Engineer: The target is an EthD domain-containing protein from Burkholderiaceae: METRFDQTNCIPAEENFDDSGGVCEHHREIHAALLRGDEFTRSLVKRYEQVHNTGVTIPGIDLPDHHFDGIAELWLDNVDDLVKYYTDDHYFEVVQPDEMRFIDHSRALVMISTVNVVF

The starting design is a 93-residue minibinder: PKLYSREEMNEIASKYGMHVRNVFPSEGEESSIAIFALKDNDGDFTIMLSVADKADGYKYNVLNPDGDIRLLRSKDLEEILQMAKEAIEEFRQ

How does it sit?

Analyst: Every structure and effect here is predicted, and none is measured. The binder lays a five-stranded sheet against the target's helices and an adjoining loop. At one edge, binder Arg21, Asn22 and Phe24 meet the target stretch from His105 to Val110. Binder Ile33 rests on target Tyr86 and Thr87, while binder Met48, Asn61 and Leu63 gather around target Met100. Binder Lys59, Asn61 and Leu71 touch target Phe92, and binder Lys59 and Arg73 form salt bridges with target Asp89 and Glu93, respectively.

Engineer: With that as the baseline, do Ser50→Phe, Ala52→Ser and Leu71→Ser make it a better binder?

Analyst: No, a worse one in the prediction, with no reliable pose. In the baseline, Ser50 grazes target Gln96, Ala52 rests on target Thr87, and Leu71 covers target Phe92 and Glu93. Crowding at 50 or lost hydrophobic cover at 71 could be responsible.

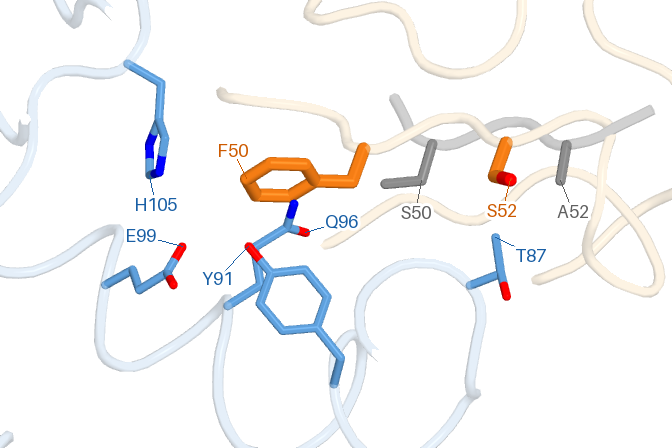
Ser50→Phe and Ala52→Ser overlaid on the baseline pose near target Thr87 and Gln96, with old side chains gray, new ones orange and target residues blue. The close-ups each come from a single predicted structure, whose polar contacts are dashed; the description keeps to bonds found in a majority of the models.

Engineer: Do Ala37→Met and Leu71→Pro weaken or strengthen binding?

Analyst: They greatly weaken predicted binding, leaving the placement uncertain. Methionine may not fit where Ala37 meets target His105. Proline takes away the leucine that lies on target Phe92 and, lacking a backbone NH, may distort the fifth strand.

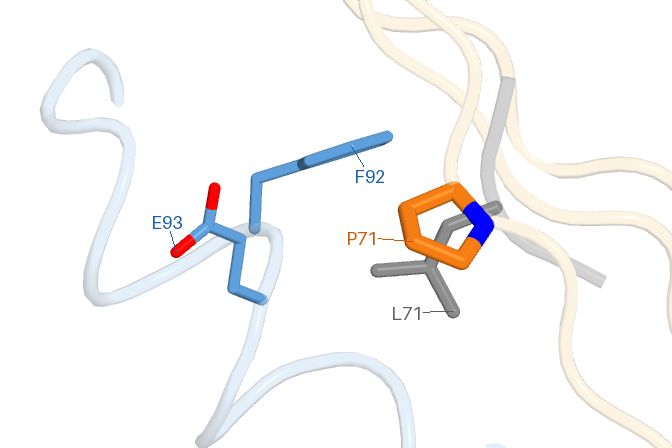
Leu71→Pro overlaid on the baseline pose beside target Phe92 and Glu93.

Engineer: Before I put Asn22→Gln and Tyr60→Ile on the order sheet, do they hurt binding?

Analyst: No, they are predicted to help greatly, and this design becomes the baseline. Gln22 still touches target Ser106 but loses asparagine's hydrogen bonds to the backbone of target His105 and Ala108. Position 60 only brushes target Phe92 either way, and binder Ile69 gains contact with target Met100. These contacts don't explain so large a gain. Isoleucine may suit the fourth strand, but neither edit is isolated.

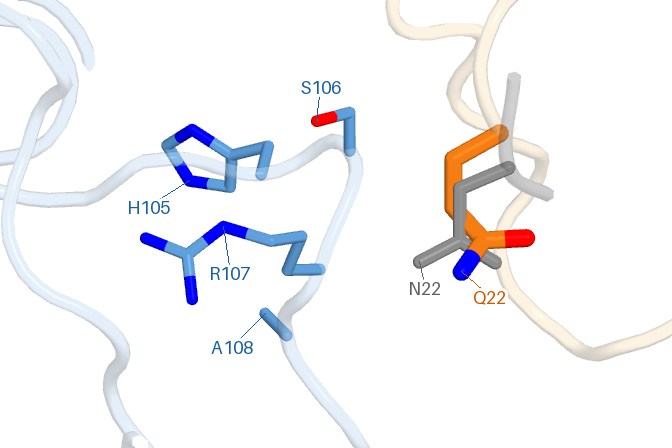
Asn22→Gln beside target His105, Ser106 and Ala108.

Engineer: Do Ser32→Asn, Gly67→Asn and Leu72→His improve on that?

Analyst: No, the modelled design is far worse and has no dependable pose. Binder Ser32 and Leu72 hardly reach the target, whereas the Gly67 backbone hydrogen-bonds to target Arg101. That bond may rely on a geometry that glycine adopts most easily.

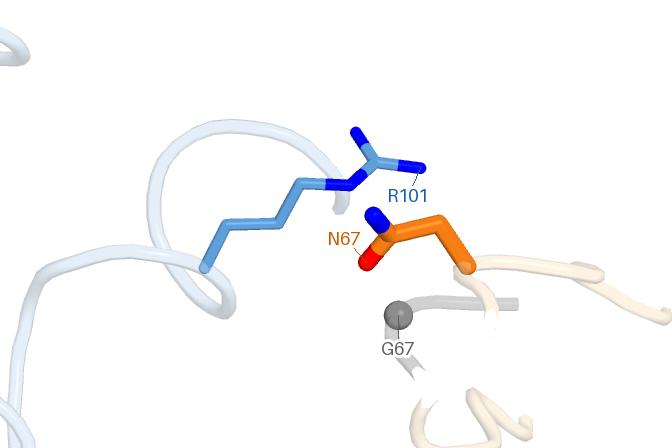
Gly67→Asn overlaid on the baseline pose near target Arg101.

Engineer: Do Arg21→Pro and Phe24→His strengthen or weaken binding?

Analyst: They weaken it sharply in the prediction. Pro21 keeps contact with target Ser106, but His24 gives up phenylalanine's packing against target His105, Ala108 and Val110. Binder Gln22, Lys59 and Ile69 also lose contacts, although binder Ala37 reaches target Ser106 and binder Lys39 pairs with target Asp104. Such scattered changes suggest a shifted fit, perhaps from proline disturbing the first strand.

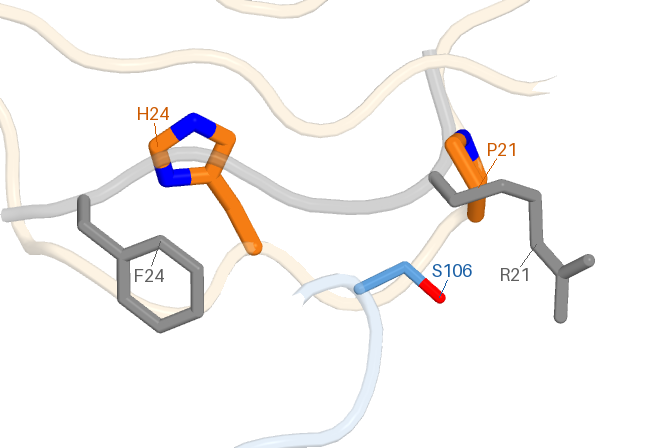
Phe24→His and Arg21→Pro near target Ser106, with the old binder overlaid on the new pose.

Engineer: Would ordering Met48→Ser, Ala52→Ser and Lys59→Met cost me binding?

Analyst: Yes, predicted binding suffers badly, and no clear pose emerges. Met48 spans target Gln96, Met100 and His105, a reach serine lacks. Lys59 bonds to the backbone of target Thr87 and pairs with target Asp89, both through an amino group that methionine lacks. Either loss seems likelier to matter than the edit at Ala52, which only skims the target.

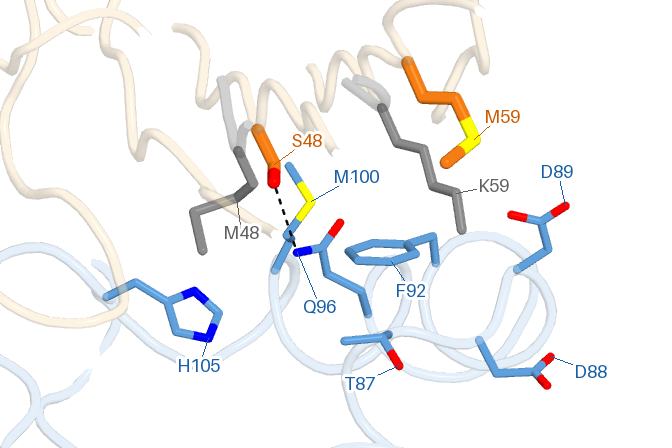
Lys59→Met and Met48→Ser with target Thr87, Asp89, Met100 and His105.

Engineer: Do Gln22→Leu and Lys59→Ile make a better binder?

Analyst: No, a far worse one, as computed. Leu22 trades target Ser106 for His105 and Ala108, which binder Phe24 no longer packs against. Ile59 still lies against target Phe92 but loses the salt bridge and hydrogen bond. That ring also gains binder Ser50 as a neighbor and loses packing from binder Asn61. Hydrophobic contact apparently fails to cover the losses.

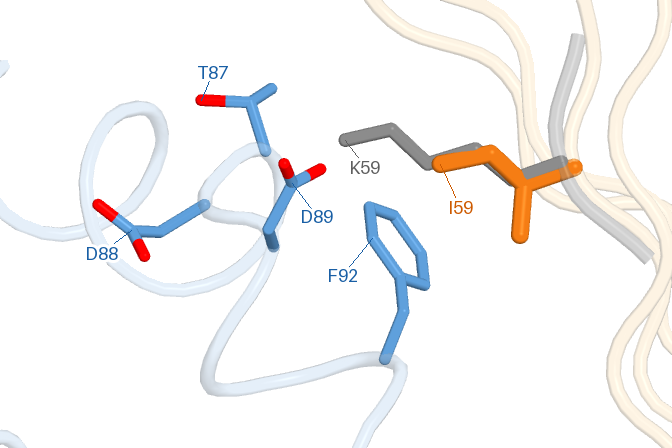
Lys59→Ile beside target Thr87, Asp89 and Phe92.

Engineer: Do Arg21→Tyr and Lys59→Met weaken or strengthen it?

Analyst: They are expected to weaken binding greatly, with no trustworthy pose. Tyrosine puts a bulky ring where Arg21 meets target Ser106, and methionine again removes the charge facing target Asp89. The recurring loss of lysine is suspicious, though it comes with other edits each time.

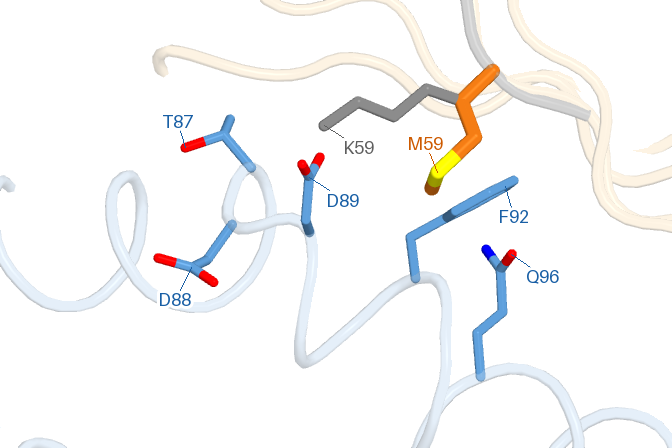
Lys59→Met overlaid on the baseline pose near target Thr87, Asp89 and Phe92.

Engineer: Before I order Gly28→Phe, Ile69→Val and Met83→Glu, do they hurt?

Analyst: No, they are predicted to be essentially neutral, so the baseline stays. Binder positions 28, in a loop, and 83, in a helix, have no lasting target contact before or after. The shorter Val69 keeps target Pro97 and loses Met100, suggesting that this extra contact is dispensable.

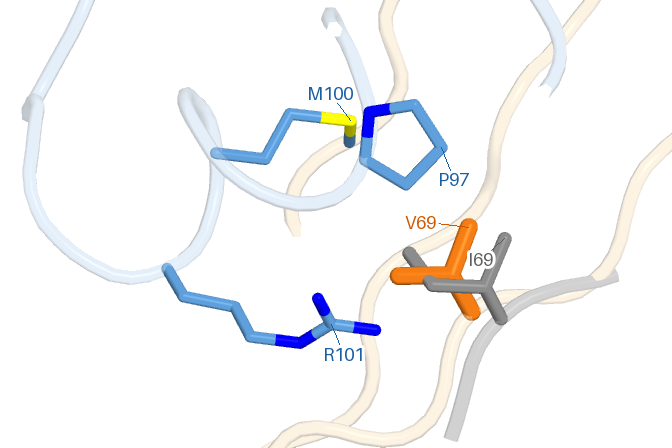
Ile69→Val beside target Pro97 and Met100.

Engineer: Is the binder better with Lys59→Tyr and Gly67→Trp?

Analyst: No, it is predicted to be far worse, and its placement is unclear. Tyrosine cannot replace lysine's salt bridge to target Asp89. Tryptophan adds the largest side chain where the binder's backbone approaches target Arg101. Either could unseat the sheet.

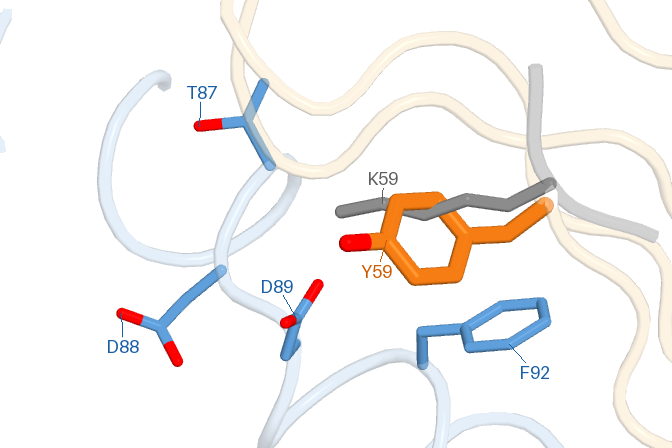
Lys59→Tyr overlaid on the baseline pose near target Thr87, Asp89 and Phe92.

Engineer: Do Gln22→Asn and Phe24→Tyr weaken or strengthen binding?

Analyst: Neither; predicted binding is steady, and the edits aren't kept. Asn22 regains its hydrogen bonds to the backbone of target His105 and Ala108. Tyr24 bonds to the same residues and stays against target Ala108 and Val110, but loses the packing on His105. New hydrogen bonds may only repay the cost of taking polar groups out of water.

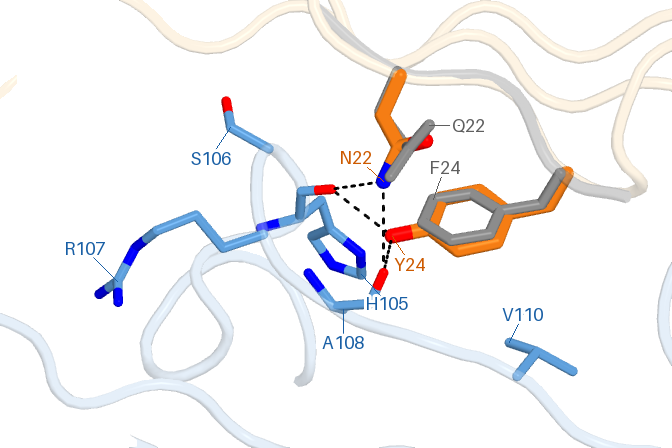
Phe24→Tyr and Gln22→Asn beside target His105, Ser106, Ala108 and Val110.

Engineer: If Lys59→Leu, Asn61→Trp and Leu72→Glu go on the order sheet, does binding suffer?

Analyst: Yes, severely in the prediction, with no settled pose. Binder Asn61 fits between target Phe92 and Met100, hydrogen-bonding to the Phe92 backbone and to target Gln96. Tryptophan is probably too bulky to do that, and leucine forfeits the polar contacts of Lys59. Binder Leu72 only grazes the target, so its replacement is harder to judge.

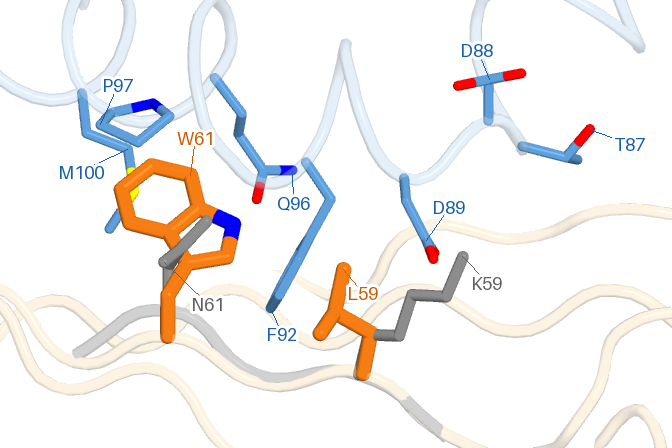
Asn61→Trp and Lys59→Leu overlaid on the baseline pose near target Asp89, Phe92, Gln96 and Met100.

Engineer: Do Met48→Thr and Asn61→Glu give a better binder?

Analyst: No, the computed result is far worse, without a reliable pose. Both positions face target Gln96 and Met100. Threonine is shorter than methionine, while glutamate loses asparagine's hydrogen-bond donor and may bury a charge. Keeping binder Lys59 is evidently not enough.

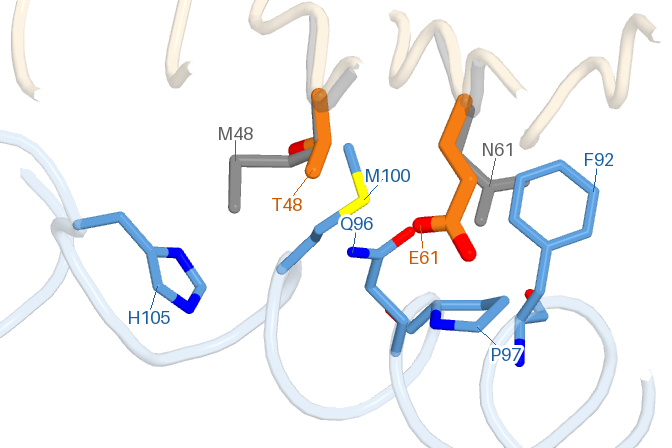
Asn61→Glu and Met48→Thr overlaid on the baseline pose near target Phe92, Gln96, Met100 and His105.

Engineer: Which way do Ala37→Val, Lys59→Glu and Arg73→Glu move binding?

Analyst: They greatly weaken it as modelled, and the pose is uncertain. In the baseline, Lys59 pairs with target Asp89, and Arg73 with both Asp89 and Glu93. Reversing both charges probably turns attraction into repulsion. Valine may also crowd target His105.

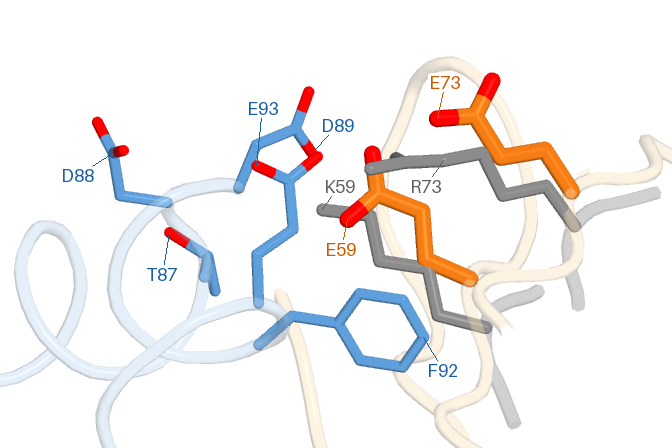
Lys59→Glu and Arg73→Glu overlaid on the baseline pose near target Asp89, Phe92 and Glu93.

Engineer: Before I order Phe24→Lys, Ala52→Met and Arg73→Phe, do they hurt binding?

Analyst: Yes, expected binding drops steeply, with no convincing pose. Lysine brings a charge to the ring's place beside target Ala108 and Val110, and methionine adds bulk near target Thr87. Phenylalanine cannot keep arginine's salt bridges to target Asp89 and Glu93. The three effects can't be separated.

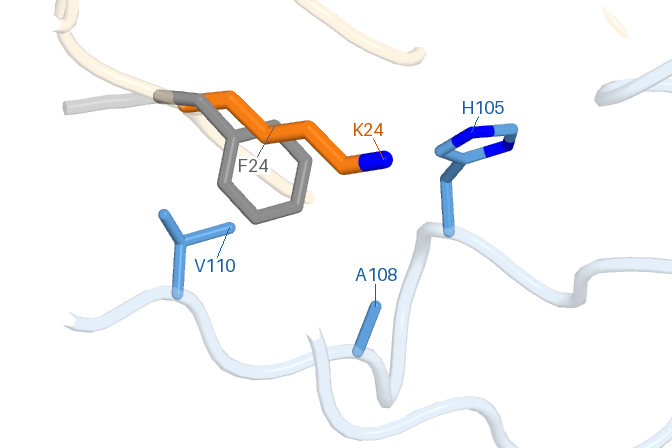
Phe24→Lys overlaid on the baseline pose near target His105, Ala108 and Val110.

Engineer: Do Arg21→Thr, Gln22→Asn and Pro25→Arg make it a better binder?

Analyst: Yes, they do in the prediction, and all three enter the baseline. Thr21 adds a hydrogen bond to target Ser106, and Asn22 bonds to the backbone of target His105, Ser106 and Ala108. Position 25 makes no lasting contact either way, but removing proline may let the following loop move. The backbones of binder Glu29 and Glu30 now bond to target Asp80, despite the like charges nearby.

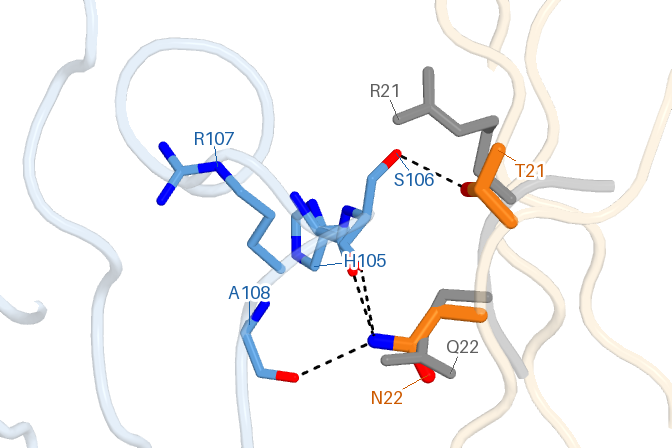
Gln22→Asn and Arg21→Thr beside target His105, Ser106 and Ala108.

Engineer: Do Gly28→His, Asn61→Ile and Arg73→Asn weaken or strengthen binding?

Analyst: They weaken predicted binding by a wide margin. His28 gains firmer contact with target Val79 and Asp80, and Ile61 nestles among target Phe92, Gln96, Pro97 and Met100. However, the hydrogen bonds at 61 and salt bridges at 73 disappear, and binder Thr21, Phe24 and Glu29 lose contacts too. Extra packing seems a poor exchange for those polar links.

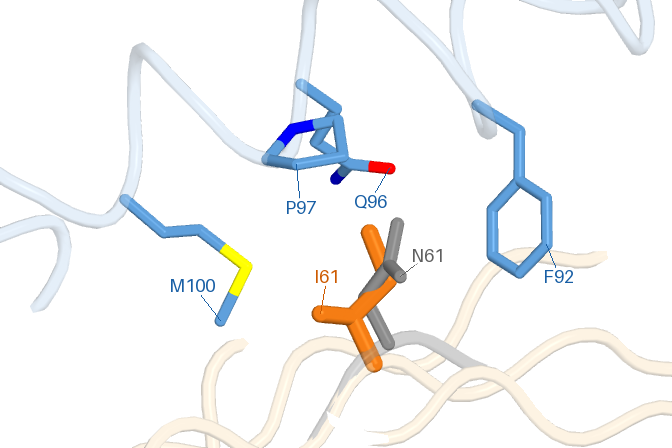
Asn61→Ile beside target Phe92, Gln96, Pro97 and Met100.

Engineer: Would putting Phe24→Asp and Ile69→Val on the order hurt binding?

Analyst: No, the computed effect is essentially neutral, and the baseline stays. Asp24 keeps target Val110 but loses His105 and Ala108, while Val69 again lets go of target Met100. The ring at 24 appears optional here, so the earlier losses with histidine and lysine may owe more to their companion edits.

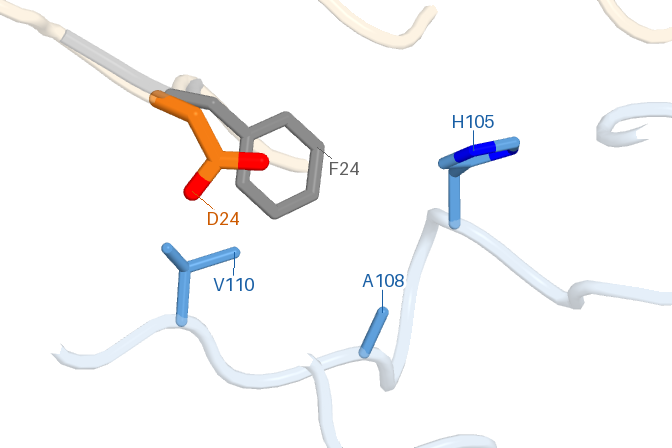
Phe24→Asp beside target His105, Ala108 and Val110.

Engineer: Do Ile33→Val, Ile60→Ala and Leu71→Gln make a better binder?

Analyst: No, it's no different in the prediction, so they aren't kept. Val33 retains target Val83 but loses Tyr86 and Thr87, and binder Ile69 loses target Met100. Gln71 stays on target Phe92 and bonds to the backbone of Phe92 and Glu93, which may compensate. Ala60 brushes Phe92 just as isoleucine does, so the earlier gain may owe more to removing tyrosine than to adding isoleucine.

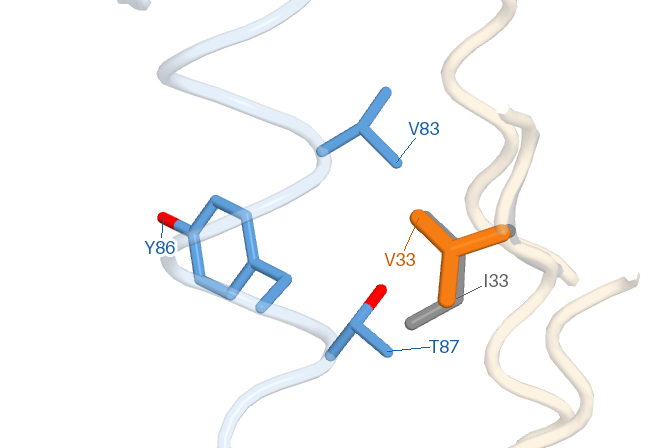
Ile33→Val beside target Val83, Tyr86 and Thr87.

Engineer: Which design is best overall?

Analyst: The current baseline, predicted to be far better than the start. It carries Arg21→Thr, Pro25→Arg and Tyr60→Ile, with asparagine back at 22: PKLYSREEMNEIASKYGMHVTNVFRSEGEESSIAIFALKDNDGDFTIMLSVADKADGYKINVLNPDGDIRLLRSKDLEEILQMAKEAIEEFRQ

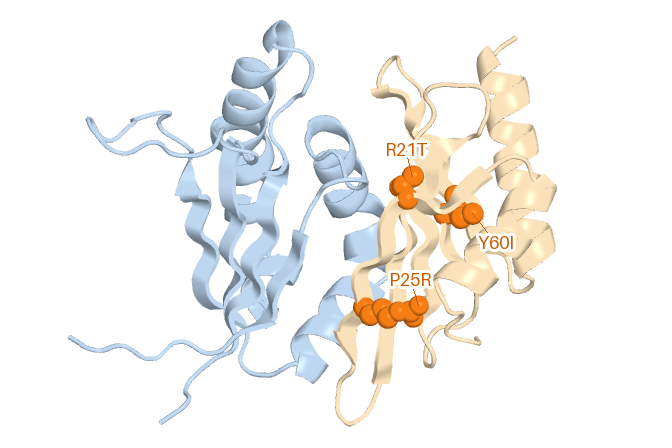
The final complex, with the target pale blue, the binder pale orange and the side chains that differ from the start as orange spheres.

Engineer: So what does this target want from a binder?

Analyst: The predictions favor positive charges at binder positions 59 and 73, facing target Asp89 and Glu93. In the middle, they favor a small amide at 61 that bonds to target Phe92 and Gln96, and a long hydrophobic side chain at 48 against target Met100. Binder positions 37 and 67 seem best left small, while 71 suits leucine or glutamine, both long enough to cover Phe92. At the edge, the favored design uses short polar side chains at 21 and 22 to bond with the target loop around Ser106. Binder positions 24, 33 and 69 tolerate some variation.

The predictions disfavor proline at 21 or 71, acids facing the target's acidic patch, and hydrophobic replacements for the polar contacts at 59, 61 and 73. Every design combines edits, so each preference remains an inference.